Reading a series of nanobody variants against a bacterial PH domain-containing protein

The target is a PH domain-containing protein from the Bacteroidota/Chlorobiota group, and the sequence used here may be just one domain of it. The site combines beta strands bearing aromatic and aliphatic side chains, a neighboring helical region and the C-terminal tail, with several acidic residues among them.

Target sequence: MADESEQEYQAWQEDIQYLVDVLKESFESTDASYYQDDLNNILYVELEGLDDYSDEEITEIAKPILEELDLDFEDIFLLPKNV

Starting nanobody sequence: EVQLVESGGGLVQPGRSLTLSCAASGFTVSDYLMGWYRQAPGKQRELVALIYGDSIVYADSVKGRFTISRDNAKNSIYLQMNSLRPEDTALYYCAKFRRTSSSRGLSRSYYWGQGTQVTVSS

Computed backbone of the complex, before any changes:
Amino acid sequence: MADESEQEYQAWQEDIQYLVDVLKESFESTDASYYQDDLNNILYVELEGLDDYSDEEITEIAKPILEELDLDFEDIFLLPKNV
Amino acid sequence: EVQLVESGGGLVQPGRSLTLSCAASGFTVSDYLMGWYRQAPGKQRELVALIYGDSIVYADSVKGRFTISRDNAKNSIYLQMNSLRPEDTALYYCAKFRRTSSSRGLSRSYYWGQGTQVTVSS
Repeated sequence: MADESEQEYQAWQEDIQYLVDVLKESFESTDASYYQDDLNNILYVELEGLDDYSDEEITEIAKPILEELDLDFEDIFLLPKNV
Repeated sequence: EVQLVESGGGLVQPGRSLTLSCAASGFTVSDYLMGWYRQAPGKQRELVALIYGDSIVYADSVKGRFTISRDNAKNSIYLQMNSLRPEDTALYYCAKFRRTSSSRGLSRSYYWGQGTQVTVSS
């Protein structure tokens, strides 16, 4: 039914928001937002304060989170916000 | 050596259009996440648009007015800015993100160009 597809989409959006919230907390960020490209299955997450971290630190913090939540994206990019 | 050279900025009246160019050298633009950022006087640098493969996203403030594009033969990205407003006045920067070997594309590090000034005033 069309209602089941809408419920699945809302659950998907809640999962994305949960991921963004966990990333925000783990990077001690003060502001996070995201852009979703459903056609290419890519998520872009903006995190204020991310530019204070090295690439190695970002990987160390984020990779276990992304692996545990295992959301079905082709790519997830973490970007600095308000640099 | 990675270089990004922005051009195409200028002084224009509200409602007019400009096209910004970013010529890249030292890497192939189609292999990386690229974007345009802008910094208005007294503000922090903010995202305008991103391009990665066929994926394009825009900041809400420019959606429907600005178009990012890529020309692989010229190794360049562009920002077509239509219906310009005074609040679009800023120094515009081309950005290249580092490519990671991760399957998730995790990267924060990037290079900036020198910027090109866009001034929208009557």

All structures and changes in binding described here are computed, and none has been measured. Numbering runs sequentially along each chain and follows no antibody scheme.

In the starting model, the binder's L33 in CDR1 and L50, Y52 and V57 in CDR2 cover a strand surface formed by target Y35, I42, Y44 and F77. CDR3 reaches toward the helices, while framework residues hold the target's tail. Each step is compared with the baseline, meaning the best design so far.

1. The first step pairs D54N and Y58T in CDR2, and the predicted outcome is no real change in affinity. Binder position 54 only grazes target N40, and position 58 only grazes target Y35, both before and after. Such peripheral positions probably have little to gain or lose, and the baseline stays.

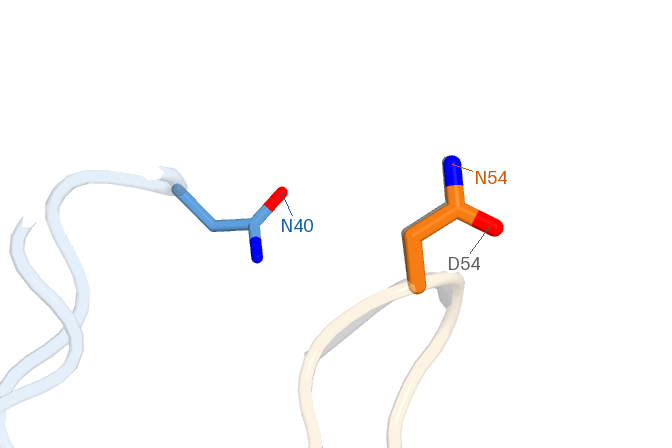
D54N beside target N40, with the old side chain in gray, the new one in orange and the target in blue. In every panel, a dashed line is a polar contact in that particular model; the discussion ignores those that don't recur across predictions.

2. With Y52H in CDR2, computed affinity turns out lower. Tyrosine rests against target I42 and F77, whereas histidine keeps only F77. Elsewhere a few contacts form, but backbone hydrogen bonds to the target's tail and D55 disappear. The smaller, more polar ring likely covers this hydrophobic patch less well, so Y52 is retained.

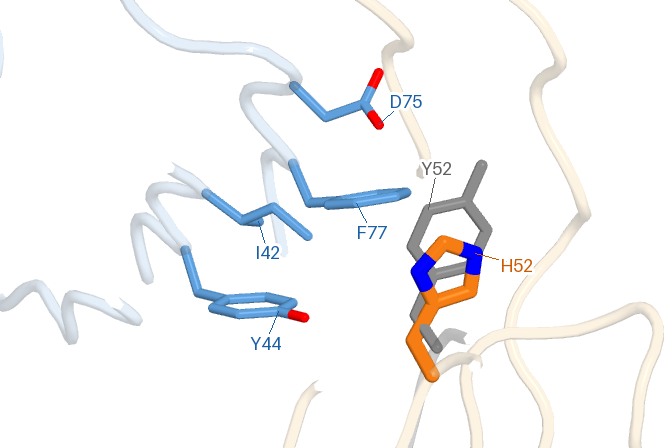
Y52H with target I42, Y44, D75 and F77.

3. Swapping in L50F in CDR2 is expected to leave a far weaker binder. The leucine lies against target Y44, but with phenylalanine the complex cannot be modelled reliably, leaving no new contacts to inspect. A plausible reading is that the rigid ring is too bulky for a space that leucine fits. The mutation is dropped.

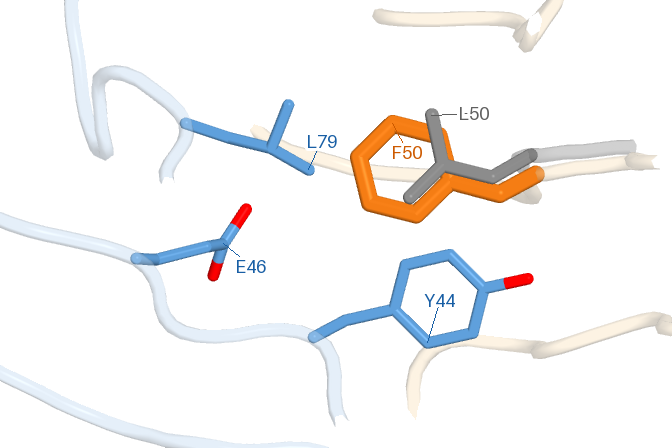
Binder L50F with target Y44, E46 and L79.

4. Together, L33W in CDR1 and S109N in CDR3 are predicted to make the nanobody bind much less tightly. In the baseline, L33 contacts target Y44 and F77, and S109 hydrogen-bonds to target D55 through both backbone and side chain. The variant has no dependable binding geometry. Tryptophan could crowd the aromatic patch, or asparagine could upset the hydrogen bonds, but this step cannot separate the two. Neither is kept.

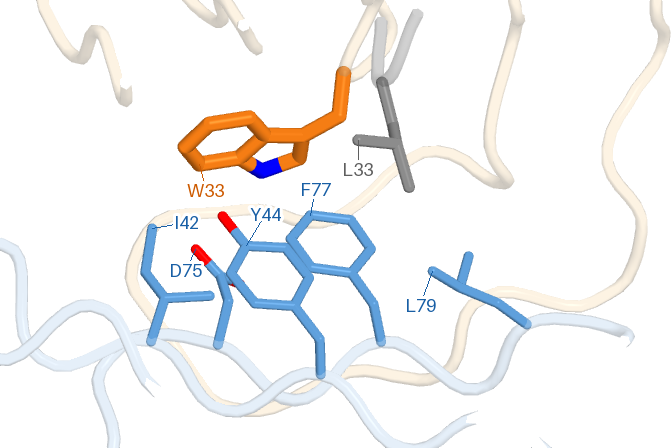
L33W with target I42, Y44, D75, F77 and L79.

5. The L33E variant is a far worse binder than the baseline in the model. Again, no trustworthy complex emerges. Glutamate would put a charge where leucine meets the rings of target Y44 and F77, and burying a carboxylate without a partner is costly, especially against an acidic protein. This single mutation suggests that position 33 matters in its own right, and leucine stays.

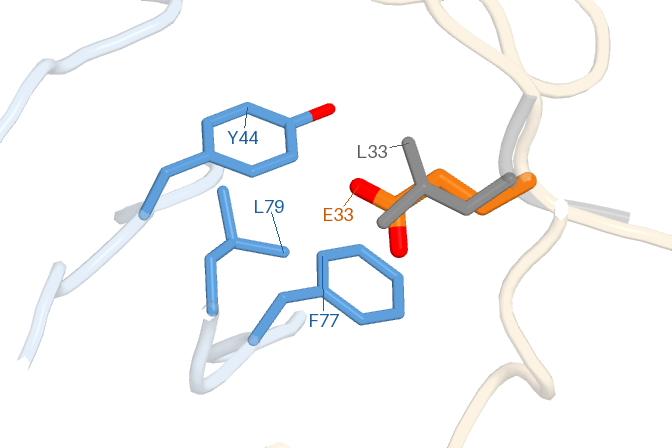
L33E with target Y44, F77 and L79.

6. L106Y in CDR3 is computed to be roughly affinity-neutral. Leucine leans on target K63 in a helix, while tyrosine gives that up for glancing contacts with target I58, I76 and L78. One modest interaction seems to be traded for a few faint ones, and the baseline keeps leucine.

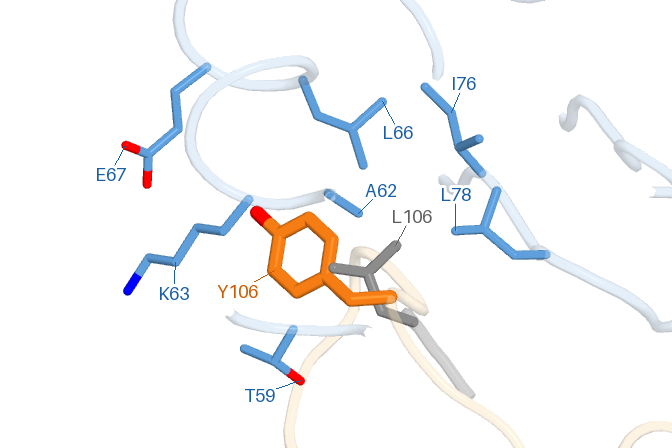
L106Y with target residues including A62, K63, L66, I76 and L78.

7. For R108A in CDR3, the prediction is a gain of affinity. Arginine lies against target D51 and hydrogen-bonds to the backbone of target Y53, while its own backbone bonds to target D55. Alanine replaces all this with a nonpolar contact to target L50. A methyl group may simply fit better here, without the cost of ordering and partly desolvating a long, charged side chain. R108A joins the baseline.

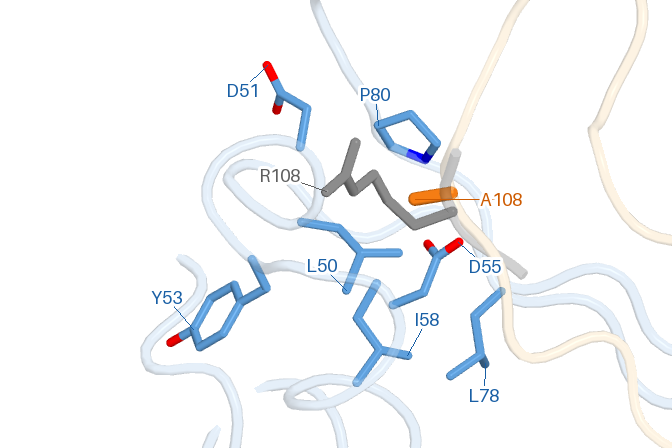
R108A with target residues including L50, D51, Y53, D55 and P80.

8. After D54E in CDR2 and Y110H in CDR3, modelled affinity is essentially unchanged. Glutamate skims target N40 just as aspartate does. Tyrosine sits firmly against target P80 where histidine hardly reaches it, and binder R104 loses a hydrogen bond to the backbone of target F73. These losses are either minor or offset within the pair. Neither mutation is carried forward.

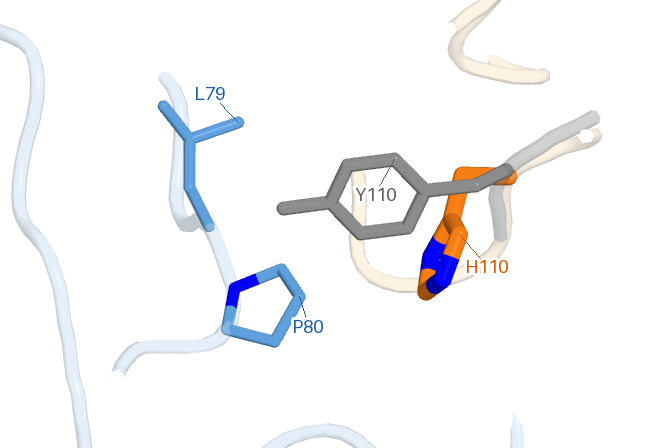
Y110H with target L79 and P80.

9. Putting R99L into CDR3 is predicted to give an about equally good binder. Arginine has no lasting target contact, while leucine reaches target F77. The bond from binder R104 to the backbone of target F73 is again lost. An added hydrophobic contact evidently need not bring a net benefit, and the baseline stands.

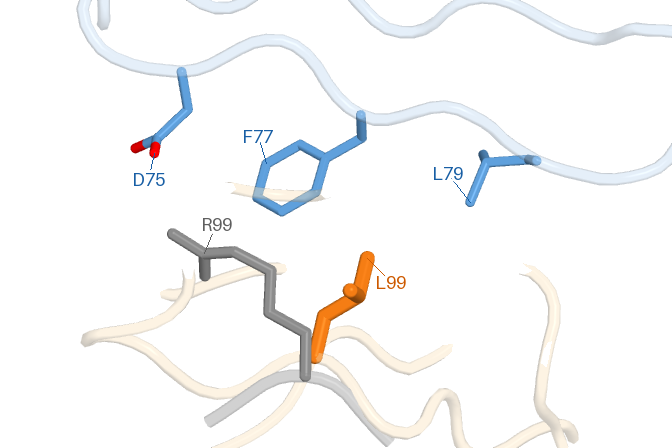
R99L with target D75, F77 and L79.

10. A108W in CDR3 leaves the nanobody binding far less tightly, according to the prediction. Tryptophan keeps the contact with target L50, adds S54, D55 and I58, and hydrogen-bonds to D55. However, binder R45 in the framework loses both its packing and its backbone hydrogen bond with target V83. The large ring may be accommodated only by shifting the binder away from the tail. Alanine stays, and its advantage over both arginine and tryptophan suggests that this position suits a small residue.

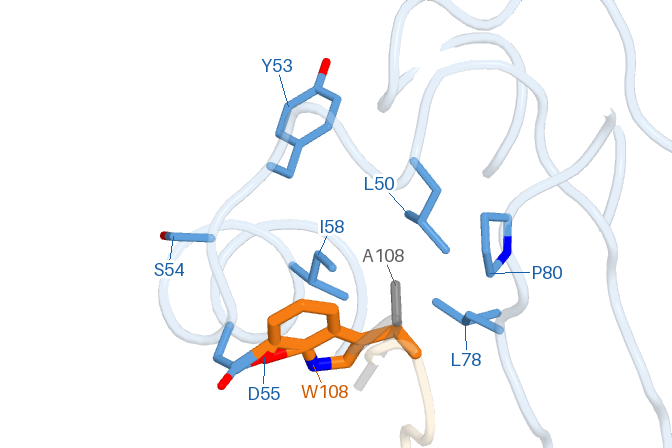
A108W with target residues including L50, S54, D55 and I58.

11. The S107R variant, also in CDR3, is modelled as a worse binder than the baseline. Serine hydrogen-bonds to target D55, whereas arginine lies against target F77. You might expect a salt bridge with the aspartate, but none appears. The short hydroxyl is probably at a suitable distance from D55, which arginine would overshoot. Serine is retained.

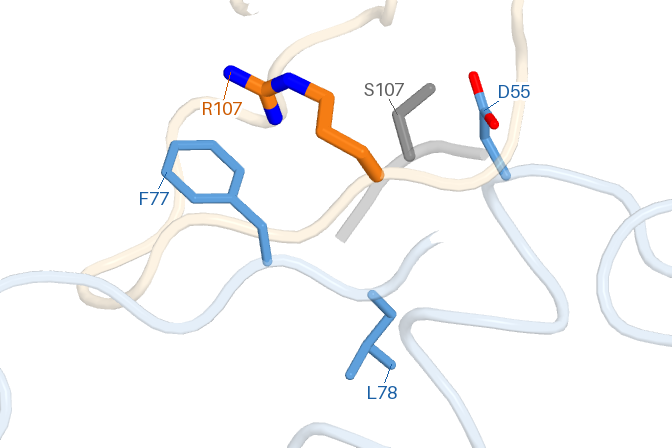
S107R with target D55, F77 and L78.

12. Combining V57L in CDR2 with S102H in CDR3 is predicted to reduce affinity. Leucine touches target Y35 and Y44 as valine does, and neither residue at 102 makes a persistent contact here. Binder L47, though, loses its hold on target Y35 and E46. Crowding by the longer side chain at 57 could explain that, although a contribution from histidine cannot be excluded. Both mutations are dropped.

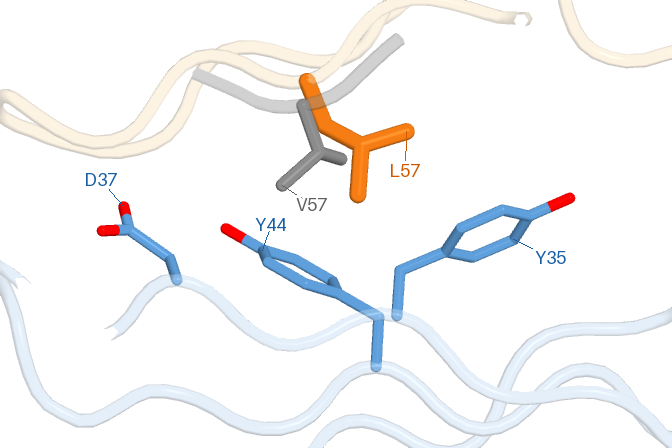
V57L with target Y35, D37 and Y44.

13. R98T and R99G go into CDR3 together, and the predicted result is a gain of affinity. R98 gives up a salt bridge with target D55, R99 has no stable contact to lose, and neither replacement engages the target consistently. The contacts therefore do not explain the gain. Removing two bulky, adjacent charges may let the loop settle differently, but neither mutation can be credited alone. Both enter the baseline.

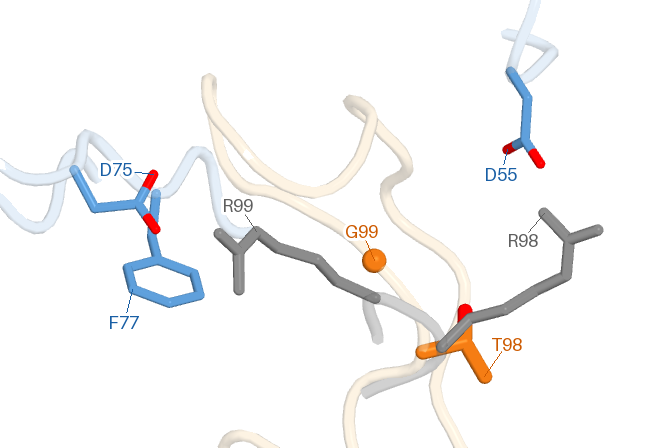
R98T and R99G with target D55, D75 and F77.

14. Computed affinity following D54T in CDR2 comes out about the same. Threonine turns a marginal contact with target N40 into a hydrogen bond, and binder S101 gains packing against target D75. A hydrogen bond at the rim competes with water, which may be why it earns so little. The baseline keeps D54.

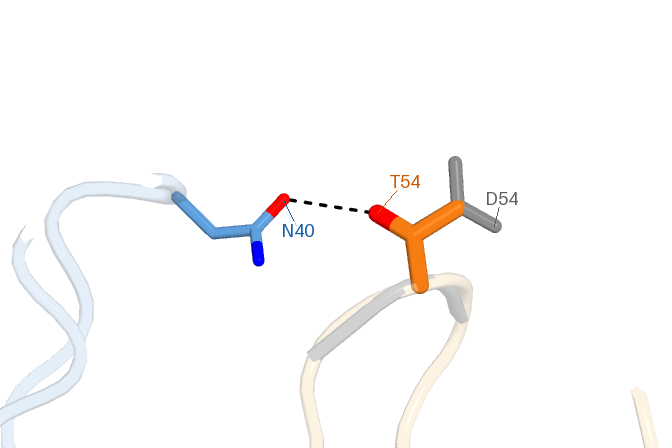
D54T beside target N40.

15. Introducing Y110M in CDR3 is expected to make a stronger binder. Both side chains rest on target P80, and binder S102 now also packs against target I76. Flexible, nonpolar methionine may preserve the proline contact, which histidine nearly loses in step 8, while letting the loop seat more closely than tyrosine allows. Y110M is carried forward.

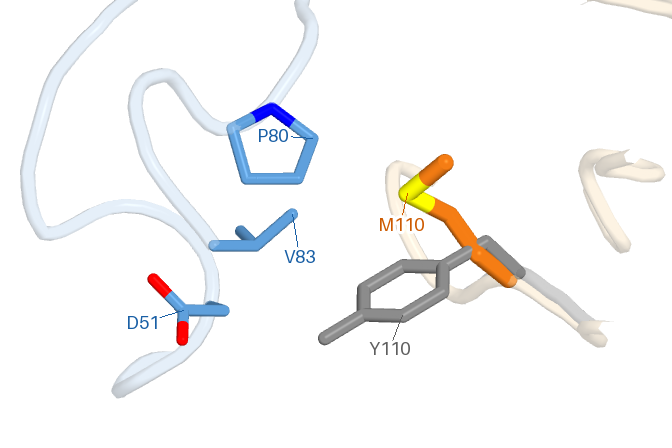
Y110M with target D51, P80 and V83.

16. With A59F in CDR2 and L106R in CDR3, the nanobody is predicted to bind much less tightly. Position 59 only brushes target Y35 either way. In this baseline, L106 nestles against target A62, L66 and L78, with its backbone hydrogen-bonded to target T59. Arginine manages only light contacts, and binder S101 and S102 lose bonds to target D75 and I76, although binder T98 gains one to target D55. A charge in a hydrophobic groove is the likelier cause, but it is not tested alone. Neither mutation is kept.

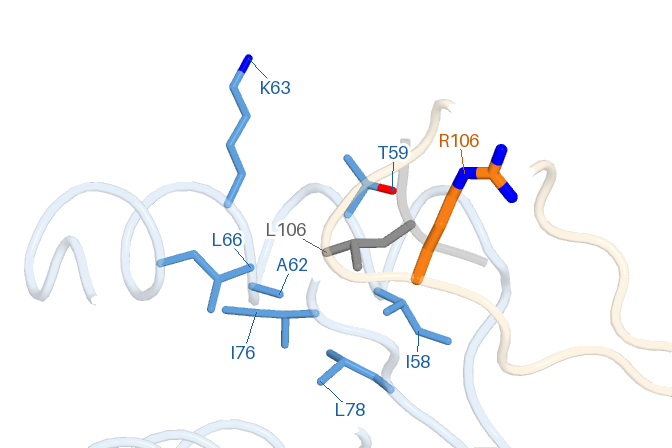
L106R with target residues including T59, A62, L66, I76 and L78.

17. The S102R variant in CDR3 is, by prediction, about as good a binder as the baseline. Serine and arginine both pack against target I76 and pair with it backbone to backbone. Arginine loses serine's additional bond to I76 but adds contacts with target L66, F73 and D75. Other contacts form elsewhere, while binder S109 loses its bond to target D55. The shared backbone pairing may matter more than the side chain, and serine stays.

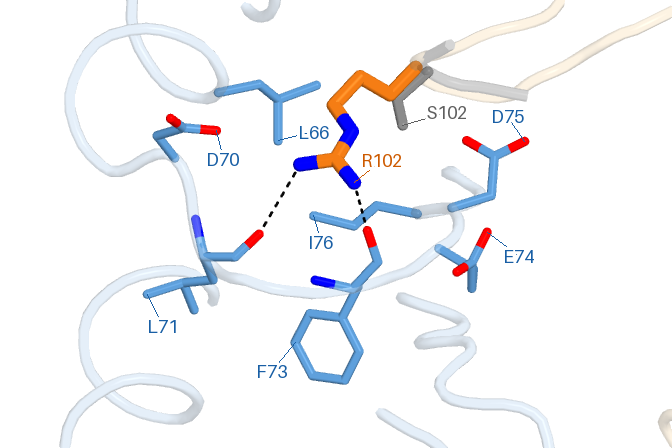
S102R with target residues including L66, F73, D75 and I76.

The best design overall is the one from step 15. It carries R98T, R99G, R108A and Y110M, has a confidently modelled interface, and is predicted to bind far better than the start.

Final nanobody sequence: EVQLVESGGGLVQPGRSLTLSCAASGFTVSDYLMGWYRQAPGKQRELVALIYGDSIVYADSVKGRFTISRDNAKNSIYLQMNSLRPEDTALYYCAKFTGTSSSRGLSASMYWGQGTQVTVSS

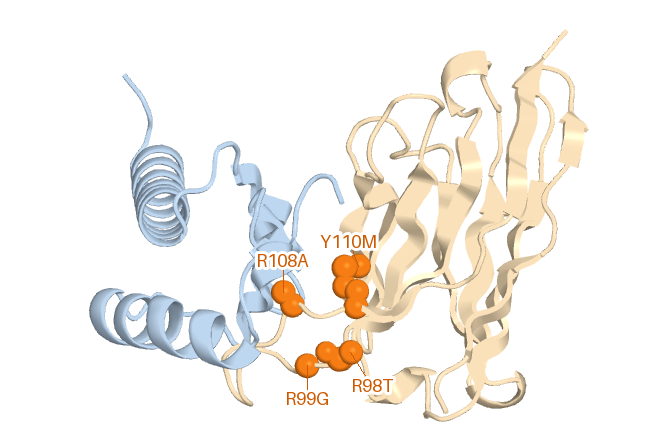
The whole final complex, with the target in pale blue, the binder in pale orange and the side chains that differ from the start as orange spheres.

For this target, the predictions favor a closely fitted hydrophobic face over the strands: binder L33, L47, L50 and V57, with aromatic Y52 on target I42 and F77, and F97 on target L79. Binder Y37, Q44, R45 and W112 hold the target's tail, though no step mutates them. Binder position 54 appears tolerant.

In CDR3, they favor short polar residues for hydrogen bonding, with S101 and S103 at target D75, S102 along the backbone of target I76 (where arginine is also tolerated), and S107 and S109 at target D55. The preferred nonpolar contacts come from leucine at 106 between helix and strand, a small alanine at 108 against target L50 and P80, and methionine at 110 on target P80. Threonine and glycine at 98 and 99 are favored as a pair.

The predictions argue against charge at binder position 33 and probably 106, large rings at 50 and 108, and histidine at 52. They also give no general reward for arginine, acidic as the target is: at 107 and 108, a small side chain is predicted to serve better.